Student: How does an antibody grip a surface where exposed aromatic rings lie among charged side chains? It has to cover the rings without leaving buried charges unpaired. That is the problem at this site on a GIY-YIG domain-containing protein from Bacillota.

The target sequence is: MRIFFFLGASGLFYVYIVECKDGTLYTGWTVDIEKRLTAHNRGKGAKYTRSRFPVVLKYLEQVASKPEAFQREYSIKQLTREQKYQLIAQSKSDQLT

The starting antibody Fv, with heavy and light variable domains, is: VH: EVQLVQSGAEVKKPGSSVKVSCKASGYTFTDYIISWVRQAPGQGLEWMGEIYPGSDITYYAQKFQGRVTITADESTSTAYMELSSLRSEDTAVYYCARIDSYDSYPFDYWGQGTLVTVSS VL: NFMLTQPHSVSESPGKTVTISCTRSSGKIPIPLLQWYQQRPGSAPTTVIYRGNNRPSGVPDRFSGSIDSSSNSASLTISGLKTEDEADYYCQSLDDSVNTYVFGGGTKLTVL

Structure prediction before any mutation:
């Protein structure tokens, strides 16, 4: 029950991909996706996205722990652009159910 | 330039509480995590907990659960760590540090530390 | 839960190379979850390696990190030792079972 005591206050972690203004992709993680996207789109996000805003959310995945978020973000960052778009396409297909 | 500036040293009696402040500057306070780490004299580093400012989500190390409260004030860009029911083994330097969740870079900047001495 | 074990102290002469080990007691060390910090007396820690082998800006390239999966350990290697490298060094990882940052016990490096 311990990890689940965080559920009512947002005890979940999110790994995401955004598409930047220049068409490039950026991967990050957060506990608050809406606040994080707002920061990116104010031009106050990561160094990479500050010169490439606005951004559009293309992929969102929930994970249960911070170490899992760190590892998943690392895995996704190792993917090629084509592999990242395959991941994005799979998540869109899953949403259509 | 990123800076984390902590409140000054404190001397406390057993059974009391201490509240240490950590004022952030040089970045957007609500976009980065503030974490708290302590170090007893001659000992190693021990993580206590952290806060996600703005959303105010907190996580505490199990050892400190129930004794530590971490808060943040967005209007002053300041985080606070309060430790209650102090004992002599709580004598330590208390650090705040920033975690970059954009690039998974933990503890990228540290405060100068706050010595808390708990003496009878 | 796991522990990160470091030697209590190491020493070496200026200009030489030292390696400081960090062994995880259980489970595998994931590369993106391993950091190294330097702490001089009276000062806050500073990062010398993050995510296994990345150097922050301003850290000399004589500092390097590696992970050996066969021994389940990480290493900080400092070549061309200088007297200013004399400090305590801590490895750090994350423990997903308790959502916690775990630090090694620290290694005191003496440069003779």
């Amino acid at each position: 029950m311990r990890i689940f005591f965080f559920l009512g206050a947002s005890g979940l972690f999110y790994v995401y991909i955004v598409e930047c203004k220049d068409g490039t992709l950026y991967t990050g993680w957060t506990v608050d996706i809406e606040k994080r996207l707002t920061a990116h789109n104010r031009g106050k996000g990561a160094k990479y996205t500050r010169s490439r805003f606005p951004v559009v959310l293309k992929y969102l995945e929930q994970v249960a722990s911070k170490p899992e978020a760190f590892q998943r973000e690392y895995s996704i960052k190792q993917l090629t652009r084509e592999q990242k778009y395959q991941l994005i396409a799979q998540s869109k297909s899953d949403q259509l159910t | 330039e990123v800076q984390l500036v902590q409140s000054g040293a404190e001397v406390k009696k057993p059974g009391s509480s201490v509240k240490v402040s950590c004022k952030a500057s040089g970045y957007t306070f609500t976009d980065y995590i503030i974490s708290w780490v302590r170090q007893a004299p001659g000992q190693g580093l021990e993580w206590m907990g952290e806060i996600y400012p703005g959303s105010d989500i907190t996580y505490y190390a199990q050892k400190f659960q129930g004794r530590v409260t971490i808060t943040a004030d967005e209007s002053t860009s300041t985080a606070y760590m309060e430790l209650s029911s102090l004992r002599s083994e709580d004598t330590a330097v208390y650090y705040c540090a920033r975690i970059d969740s954009y690039d998974s870079y933990p503890f990228d900047y540290w405060g100068q530390g706050t010595l808390v001495t708990v003496s009878s | 839960n796991f522990m990160l074990t470091q030697p209590h102290s190491v020493s070496e002469s200026p200009g030489k190379t030292v390696t400081i080990s960090c062994t995880r007691s259980s489970g595998k060390i994931p590369i993106p979850l391993l950091q190294w910090y330097q702490q001089r007396p009276g000062s806050a820690p500073t990062t010398v390696i993050y995510r296994g082998n990345n150097r922050p800006s301003g850290v000399p390239d004589r500092f390097s990190g590696s992970i050996d999966s066969s021994s389940n350990s990480a290493s900080l290697t400092i070549s061309g030792l200088k007297t200013e490298d004399e400090a305590d060094y801590y490895c750090q990882s994350l423990d997903d079972s308790v959502n916690t940052y775990v630090f090694g016990g620290g290694t005191k490096l003496t440069v003779l």

Tutor: We can weigh each substitution against the best design so far. The structures and binding effects are all computed, and none has been checked by experiment. Numbering is sequential along each chain, and residues marked heavy or light belong to the antibody.

Student: The first step is light Tyr101Phe, in CDR-L3. What happens?

Tutor: Predicted binding stays about the same, so tyrosine remains. Its hydroxyl hydrogen-bonds to target Lys66, while phenylalanine only rests against that lysine. The bond seems to add little here.

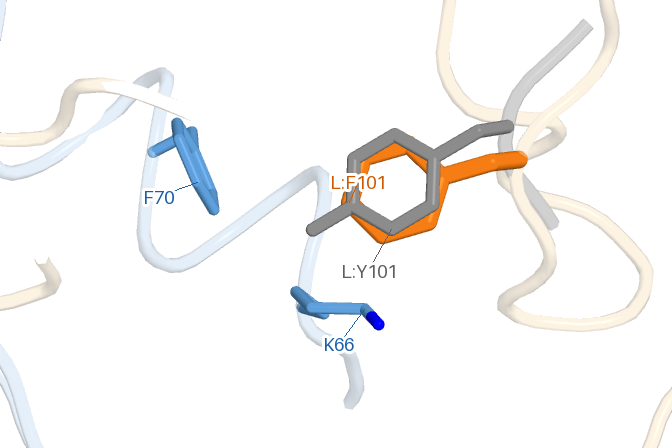
Light Tyr101Phe is shown near target Lys66 and Phe70, with the old side chain gray, the new one orange and target residues blue. Each close-up shows one of several predicted models, with close polar atoms joined by dashes; the text follows the consensus of the predictions, so the two can differ.

Student: What about heavy Ile57Phe, in CDR-H2?

Tutor: It makes no appreciable difference to predicted binding and is set aside. The ring keeps isoleucine's contact with target Val31 and also reaches Ser10. Elsewhere, light Ile31 meets target Tyr74 while light Leu94 leaves target Lys66, so contacts shift without evident benefit.

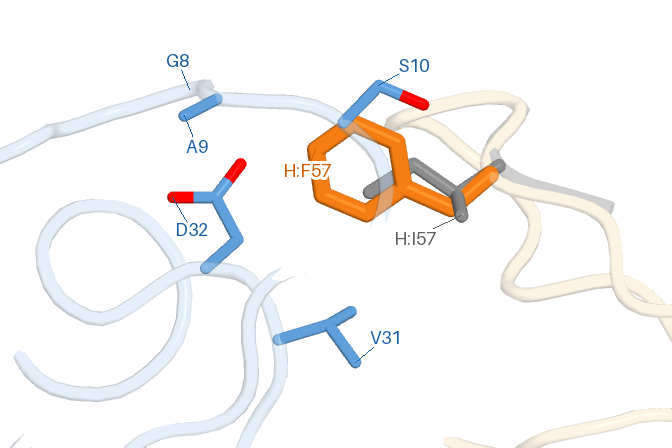
Heavy Ile57Phe is shown with target Ser10, Val31 and Asp32.

Student: And heavy Ser101Leu, in CDR-H3?

Tutor: That is predicted to diminish binding, so serine stays. Serine lies against target Trp29, bonds to it through the backbone, and hydrogen-bonds to target Arg36. Leucine cannot be placed reliably, so its contacts are unknown. A bulky, nonpolar side chain may simply fit this polar spot poorly.

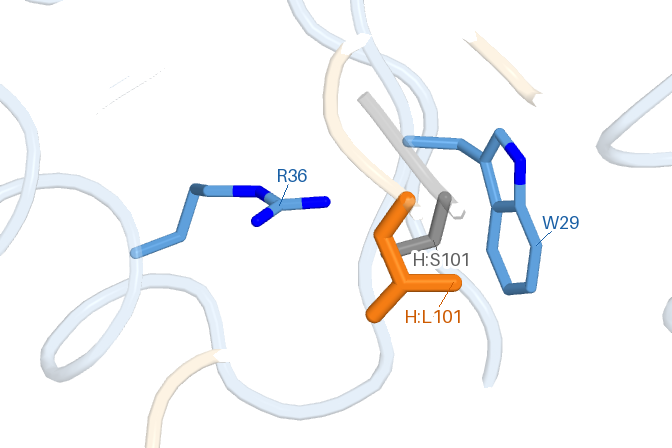
Heavy Ser101Leu is shown beside target Trp29 and Arg36.

Student: How does heavy Ser104Asn fare in the same loop?

Tutor: It is predicted to boost binding greatly, giving a new best design so far. Both residues hydrogen-bond to target Trp29 and Glu73, but the longer amide may do so with better geometry. Heavy Thr30 gains a backbone bond to target Lys35, heavy Tyr52 bonds to target Lys66, and heavy Tyr102 reaches target Ala39.

There are losses too, including packing on target Phe70 and heavy Ser101's backbone bond to target Trp29. The benefit may therefore reflect a resettling of the whole interface.

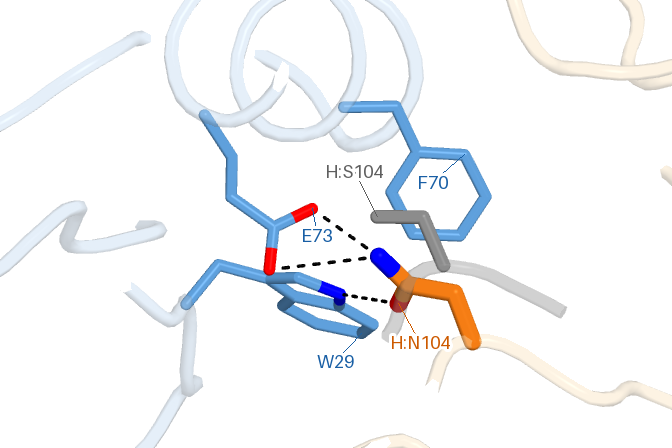
Heavy Ser104Asn is shown among target Trp29, Phe70 and Glu73.

Student: The next step pairs heavy Pro53Gly in CDR-H2 with light Leu94Thr in CDR-L3. What is the result?

Tutor: Together they are predicted to diminish binding sharply, and neither is kept. Leucine touches target Lys66, Pro67 and Phe70, whereas threonine reaches only Phe70. Proline grazes target Lys35, and glycine has no lasting contact. Heavy Tyr52 also loses its bond to target Lys66, and light Asp96 leaves target Pro67. Less nonpolar coverage or a floppier loop could be responsible, but the pair does not separate them.

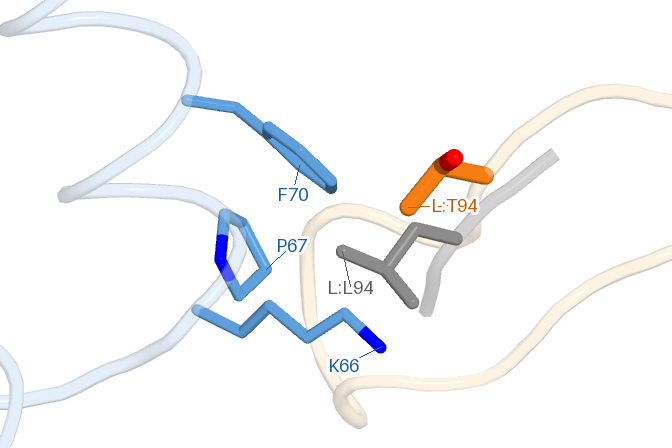
Light Leu94Thr is shown with target Lys66, Pro67 and Phe70.

Student: What does heavy Tyr102Phe do in CDR-H3?

Tutor: This substitution is predicted to boost binding and is carried forward. Either ring lies against target Arg36, Ala39, His40, Gly45 and Ala46, with a backbone hydrogen bond to target Tyr26. The unchanged contacts do not explain the gain. Perhaps phenylalanine avoids the cost of stripping water from a hydroxyl that has no partner.

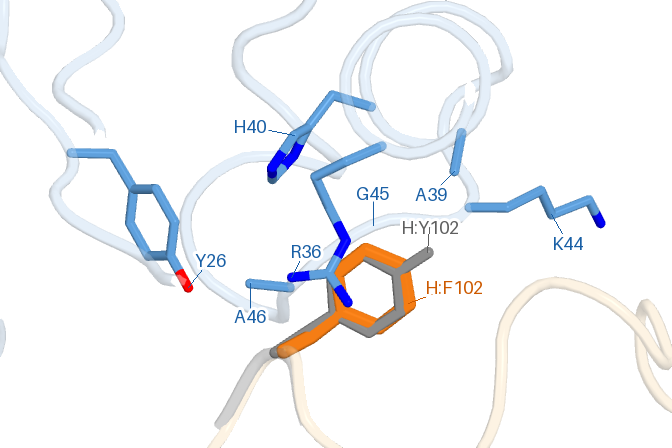
Heavy Tyr102Phe is shown amid target Tyr26, Arg36, Ala39, His40, Gly45 and Ala46.

Student: And light Asp96Leu, in CDR-L3?

Tutor: Modeled binding holds level, and aspartate stays. Leucine keeps the contact with target Pro67 and adds Gln71, while light Asn99 settles against target Lys66. However, light Leu94 loses target Lys66 and Pro67, so the gains and losses may cancel.

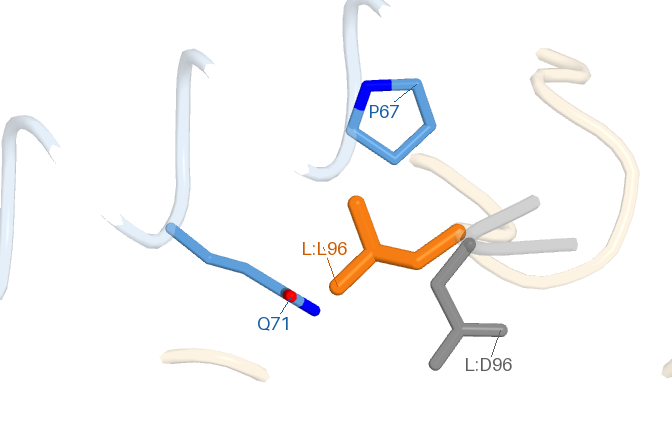
Light Asp96Leu is shown near target Pro67 and Gln71.

Student: What comes of combining heavy Ser55Asp and heavy Tyr59Phe in CDR-H2?

Tutor: The pair is predicted to boost binding, and both join the best design so far. Serine only brushes target Asp32 and Lys35. Aspartate forms a salt bridge with that lysine, though it also presses against the like-charged Asp32. Phenylalanine preserves tyrosine's packing against target Phe13, and light Pro32 picks up target Phe70. The salt bridge or the less polar ring could help, but neither substitution is tried alone.

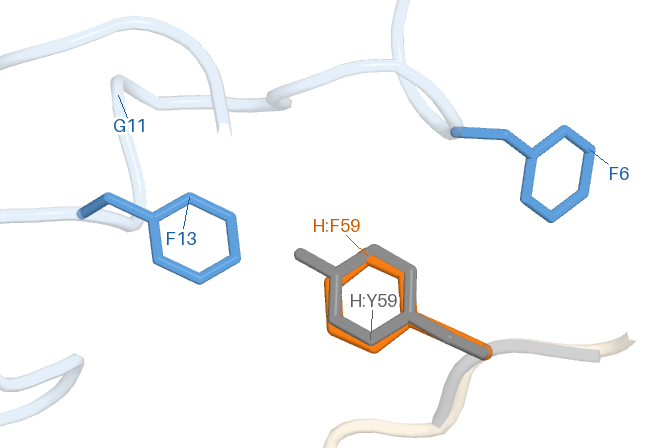
Heavy Tyr59Phe is shown with target Phe6, Gly11 and Phe13.

Student: How about heavy Ile99Glu, in CDR-H3?

Tutor: Glutamate is predicted to boost binding, so it is adopted. Isoleucine has no consistent target contact, while glutamate forms a salt bridge with target Lys66, which also pairs with heavy Glu50. The added charge pairing plausibly outweighs light Pro32 losing touch with target Phe70.

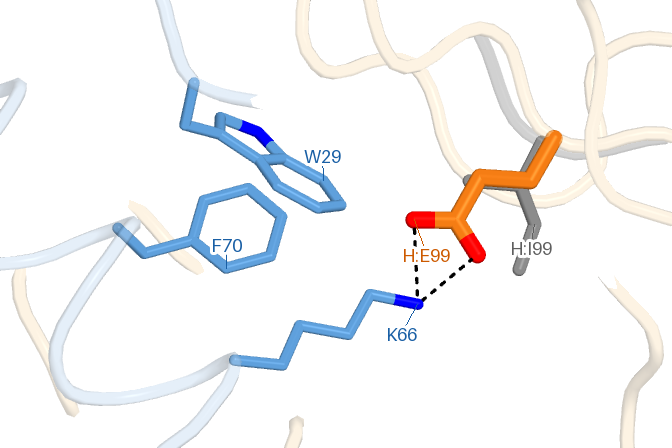
Heavy Ile99Glu is shown with target Trp29, Lys66 and Phe70.

Student: What follows from light Pro32Leu, in CDR-L1?

Tutor: Little changes in predicted binding, and proline is retained. Both side chains lean on target Tyr74, so leucine finds no new partner. Meanwhile light Ile31 slips off that tyrosine and heavy Ile57 leaves target Leu12.

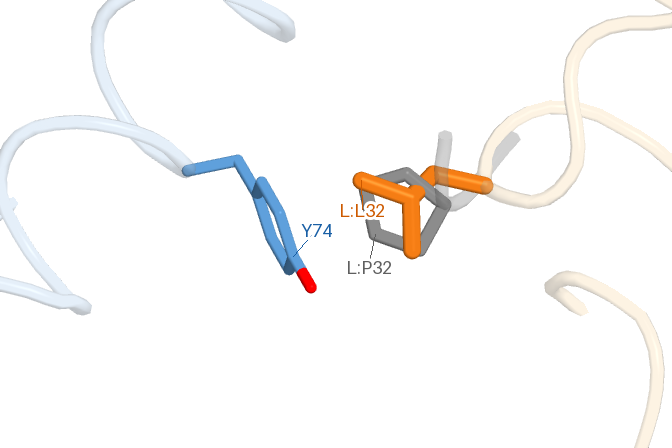
Light Pro32Leu is shown beside target Tyr74.

Student: And heavy Glu99Asp, back in CDR-H3?

Tutor: It is predicted to diminish binding greatly, so glutamate stays. Aspartate still forms the salt bridge with target Lys66, but its neighbors rearrange. Heavy Tyr52 and heavy Ser101 stop packing against target Trp29, and the serine loses its bond to target Arg36.

That serine gains a backbone bond to target Trp29 and contact with Phe70, and heavy Phe102 meets target Trp29, apparently without compensating. My inference is that the shorter acid reaches the lysine only by pulling the loop out of position.

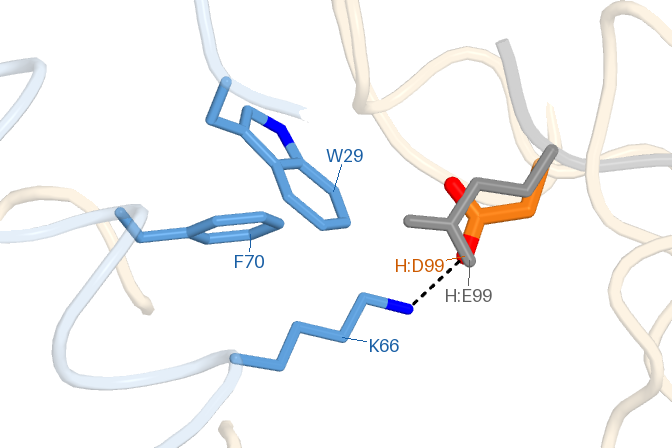
Heavy Glu99Asp is shown with target Trp29, Lys66 and Phe70.

Student: What about light Asn99His together with light Tyr101Asn, in CDR-L3?

Tutor: Binding is expected to be much the same, and the pair is dropped. Histidine rests against target Lys66 as asparagine does. Replacing the tyrosine removes its hydrogen bond to that lysine and leaves no stable contact, while heavy Ile57 loses target Leu12. As in the first step, that bond looks dispensable.

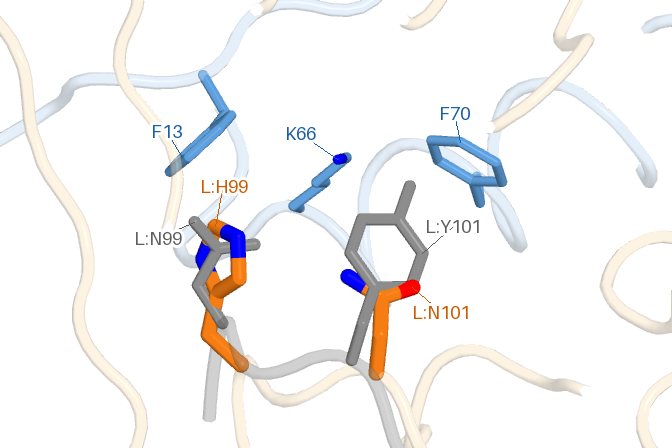
Light Asn99His and light Tyr101Asn are shown near target Phe13, Lys66 and Phe70.

Student: How does heavy Asp55Gln in CDR-H2 do alongside light Pro32Tyr in CDR-L1?

Tutor: The prediction is essentially a tie, so neither is carried forward. Glutamine gives up the salt bridge to target Lys35, but it touches Val31 and replaces the repulsion with target Asp32 by a hydrogen bond. The lysine trades backbone bonds from heavy Thr30 and heavy Pro53 for a bond to the threonine's side chain and a salt bridge with heavy Asp31. The new tyrosine extends beyond target Tyr74 to Phe70 and Gln71. These effects may offset one another.

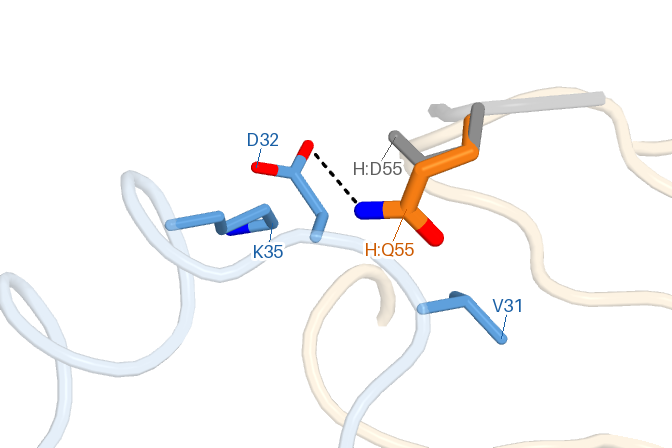
Heavy Asp55Gln is shown with target Val31, Asp32 and Lys35.

Student: What does light Ile31Leu do in CDR-L1?

Tutor: It leaves predicted binding about where it is, and isoleucine remains. Leucine keeps the packing against target Tyr74 but lacks the backbone hydrogen bond to target Gln71, which suggests that bond matters little.

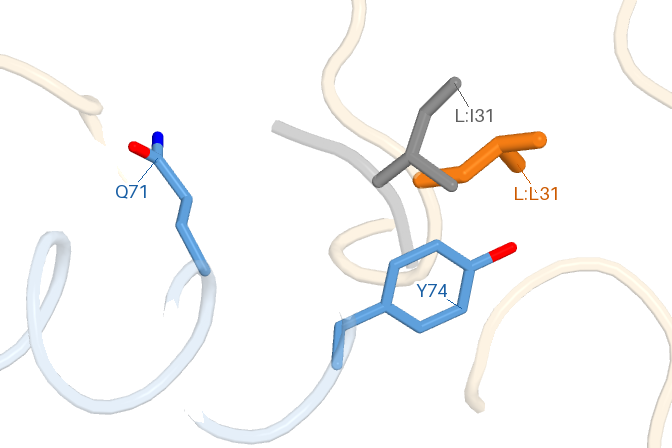
Light Ile31Leu is shown beside target Gln71 and Tyr74.

Student: And light Leu33Tyr, in the same loop?

Tutor: No clear change in binding is predicted, so leucine stays. Tyrosine still covers target Phe70 and adds a hydrogen bond to its backbone, while light Asn99 bonds to the backbone of target Lys66. In what may be an even exchange, heavy Asn104 loses target Phe70 and light Ile31 loses target Tyr74.

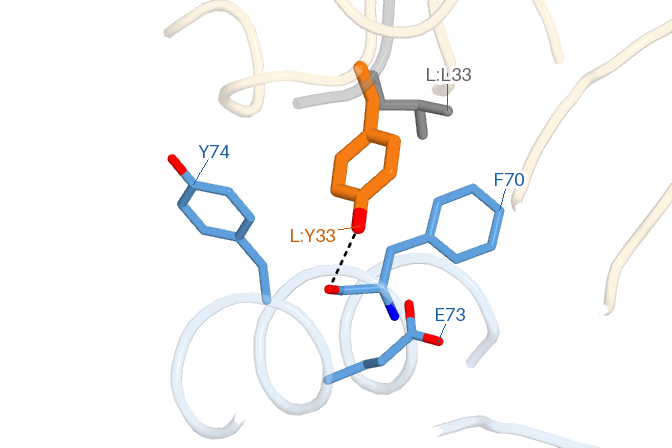
Light Leu33Tyr is shown with target Phe70, Glu73 and Tyr74.

Student: Which design comes out best overall?

Tutor: The one with Ser55Asp, Tyr59Phe, Ile99Glu, Tyr102Phe and Ser104Asn, all in the heavy chain. Together they are predicted to boost binding greatly over the start, and the interface is modeled with confidence.

Its sequence is: VH: EVQLVQSGAEVKKPGSSVKVSCKASGYTFTDYIISWVRQAPGQGLEWMGEIYPGDDITFYAQKFQGRVTITADESTSTAYMELSSLRSEDTAVYYCAREDSFDNYPFDYWGQGTLVTVSS VL: NFMLTQPHSVSESPGKTVTISCTRSSGKIPIPLLQWYQQRPGSAPTTVIYRGNNRPSGVPDRFSGSIDSSSNSASLTISGLKTEDEADYYCQSLDDSVNTYVFGGGTKLTVL

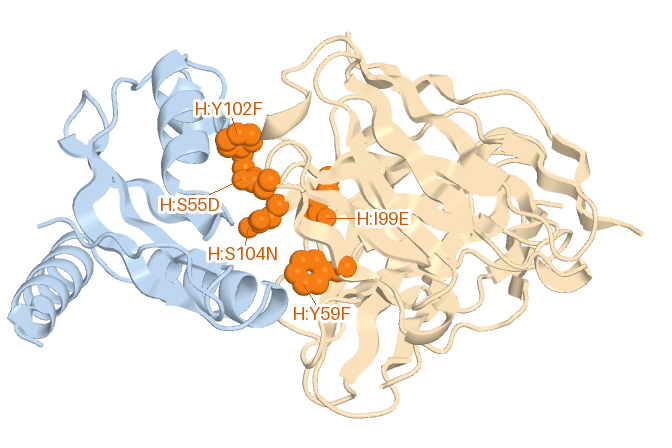
The whole final complex is shown with the target pale blue, the binder pale orange and side chains that differ from the start as orange spheres.

Student: So what does this target want from a binder?

Tutor: The predictions favor a closely fitted CDR-H3. Heavy Glu99 reaches target Lys66, small polar heavy Ser101 sits by target Trp29 and Arg36, and heavy Asn104 bonds to target Trp29 and Glu73. Heavy Phe102 lays a ring without a hydroxyl against target Arg36, Ala39, Gly45 and Ala46.

On the less certain evidence of paired substitutions, they also favor heavy Asp55 near target Lys35 with heavy Phe59 on target Phe13, and keeping heavy Pro53 along with nonpolar light Leu94. The other light positions tried tolerate change, but extra contacts there bring no predicted gain. Avoid leucine's bulk at heavy 101, a shorter acid at heavy 99, and glycine at heavy 53 combined with threonine at light 94.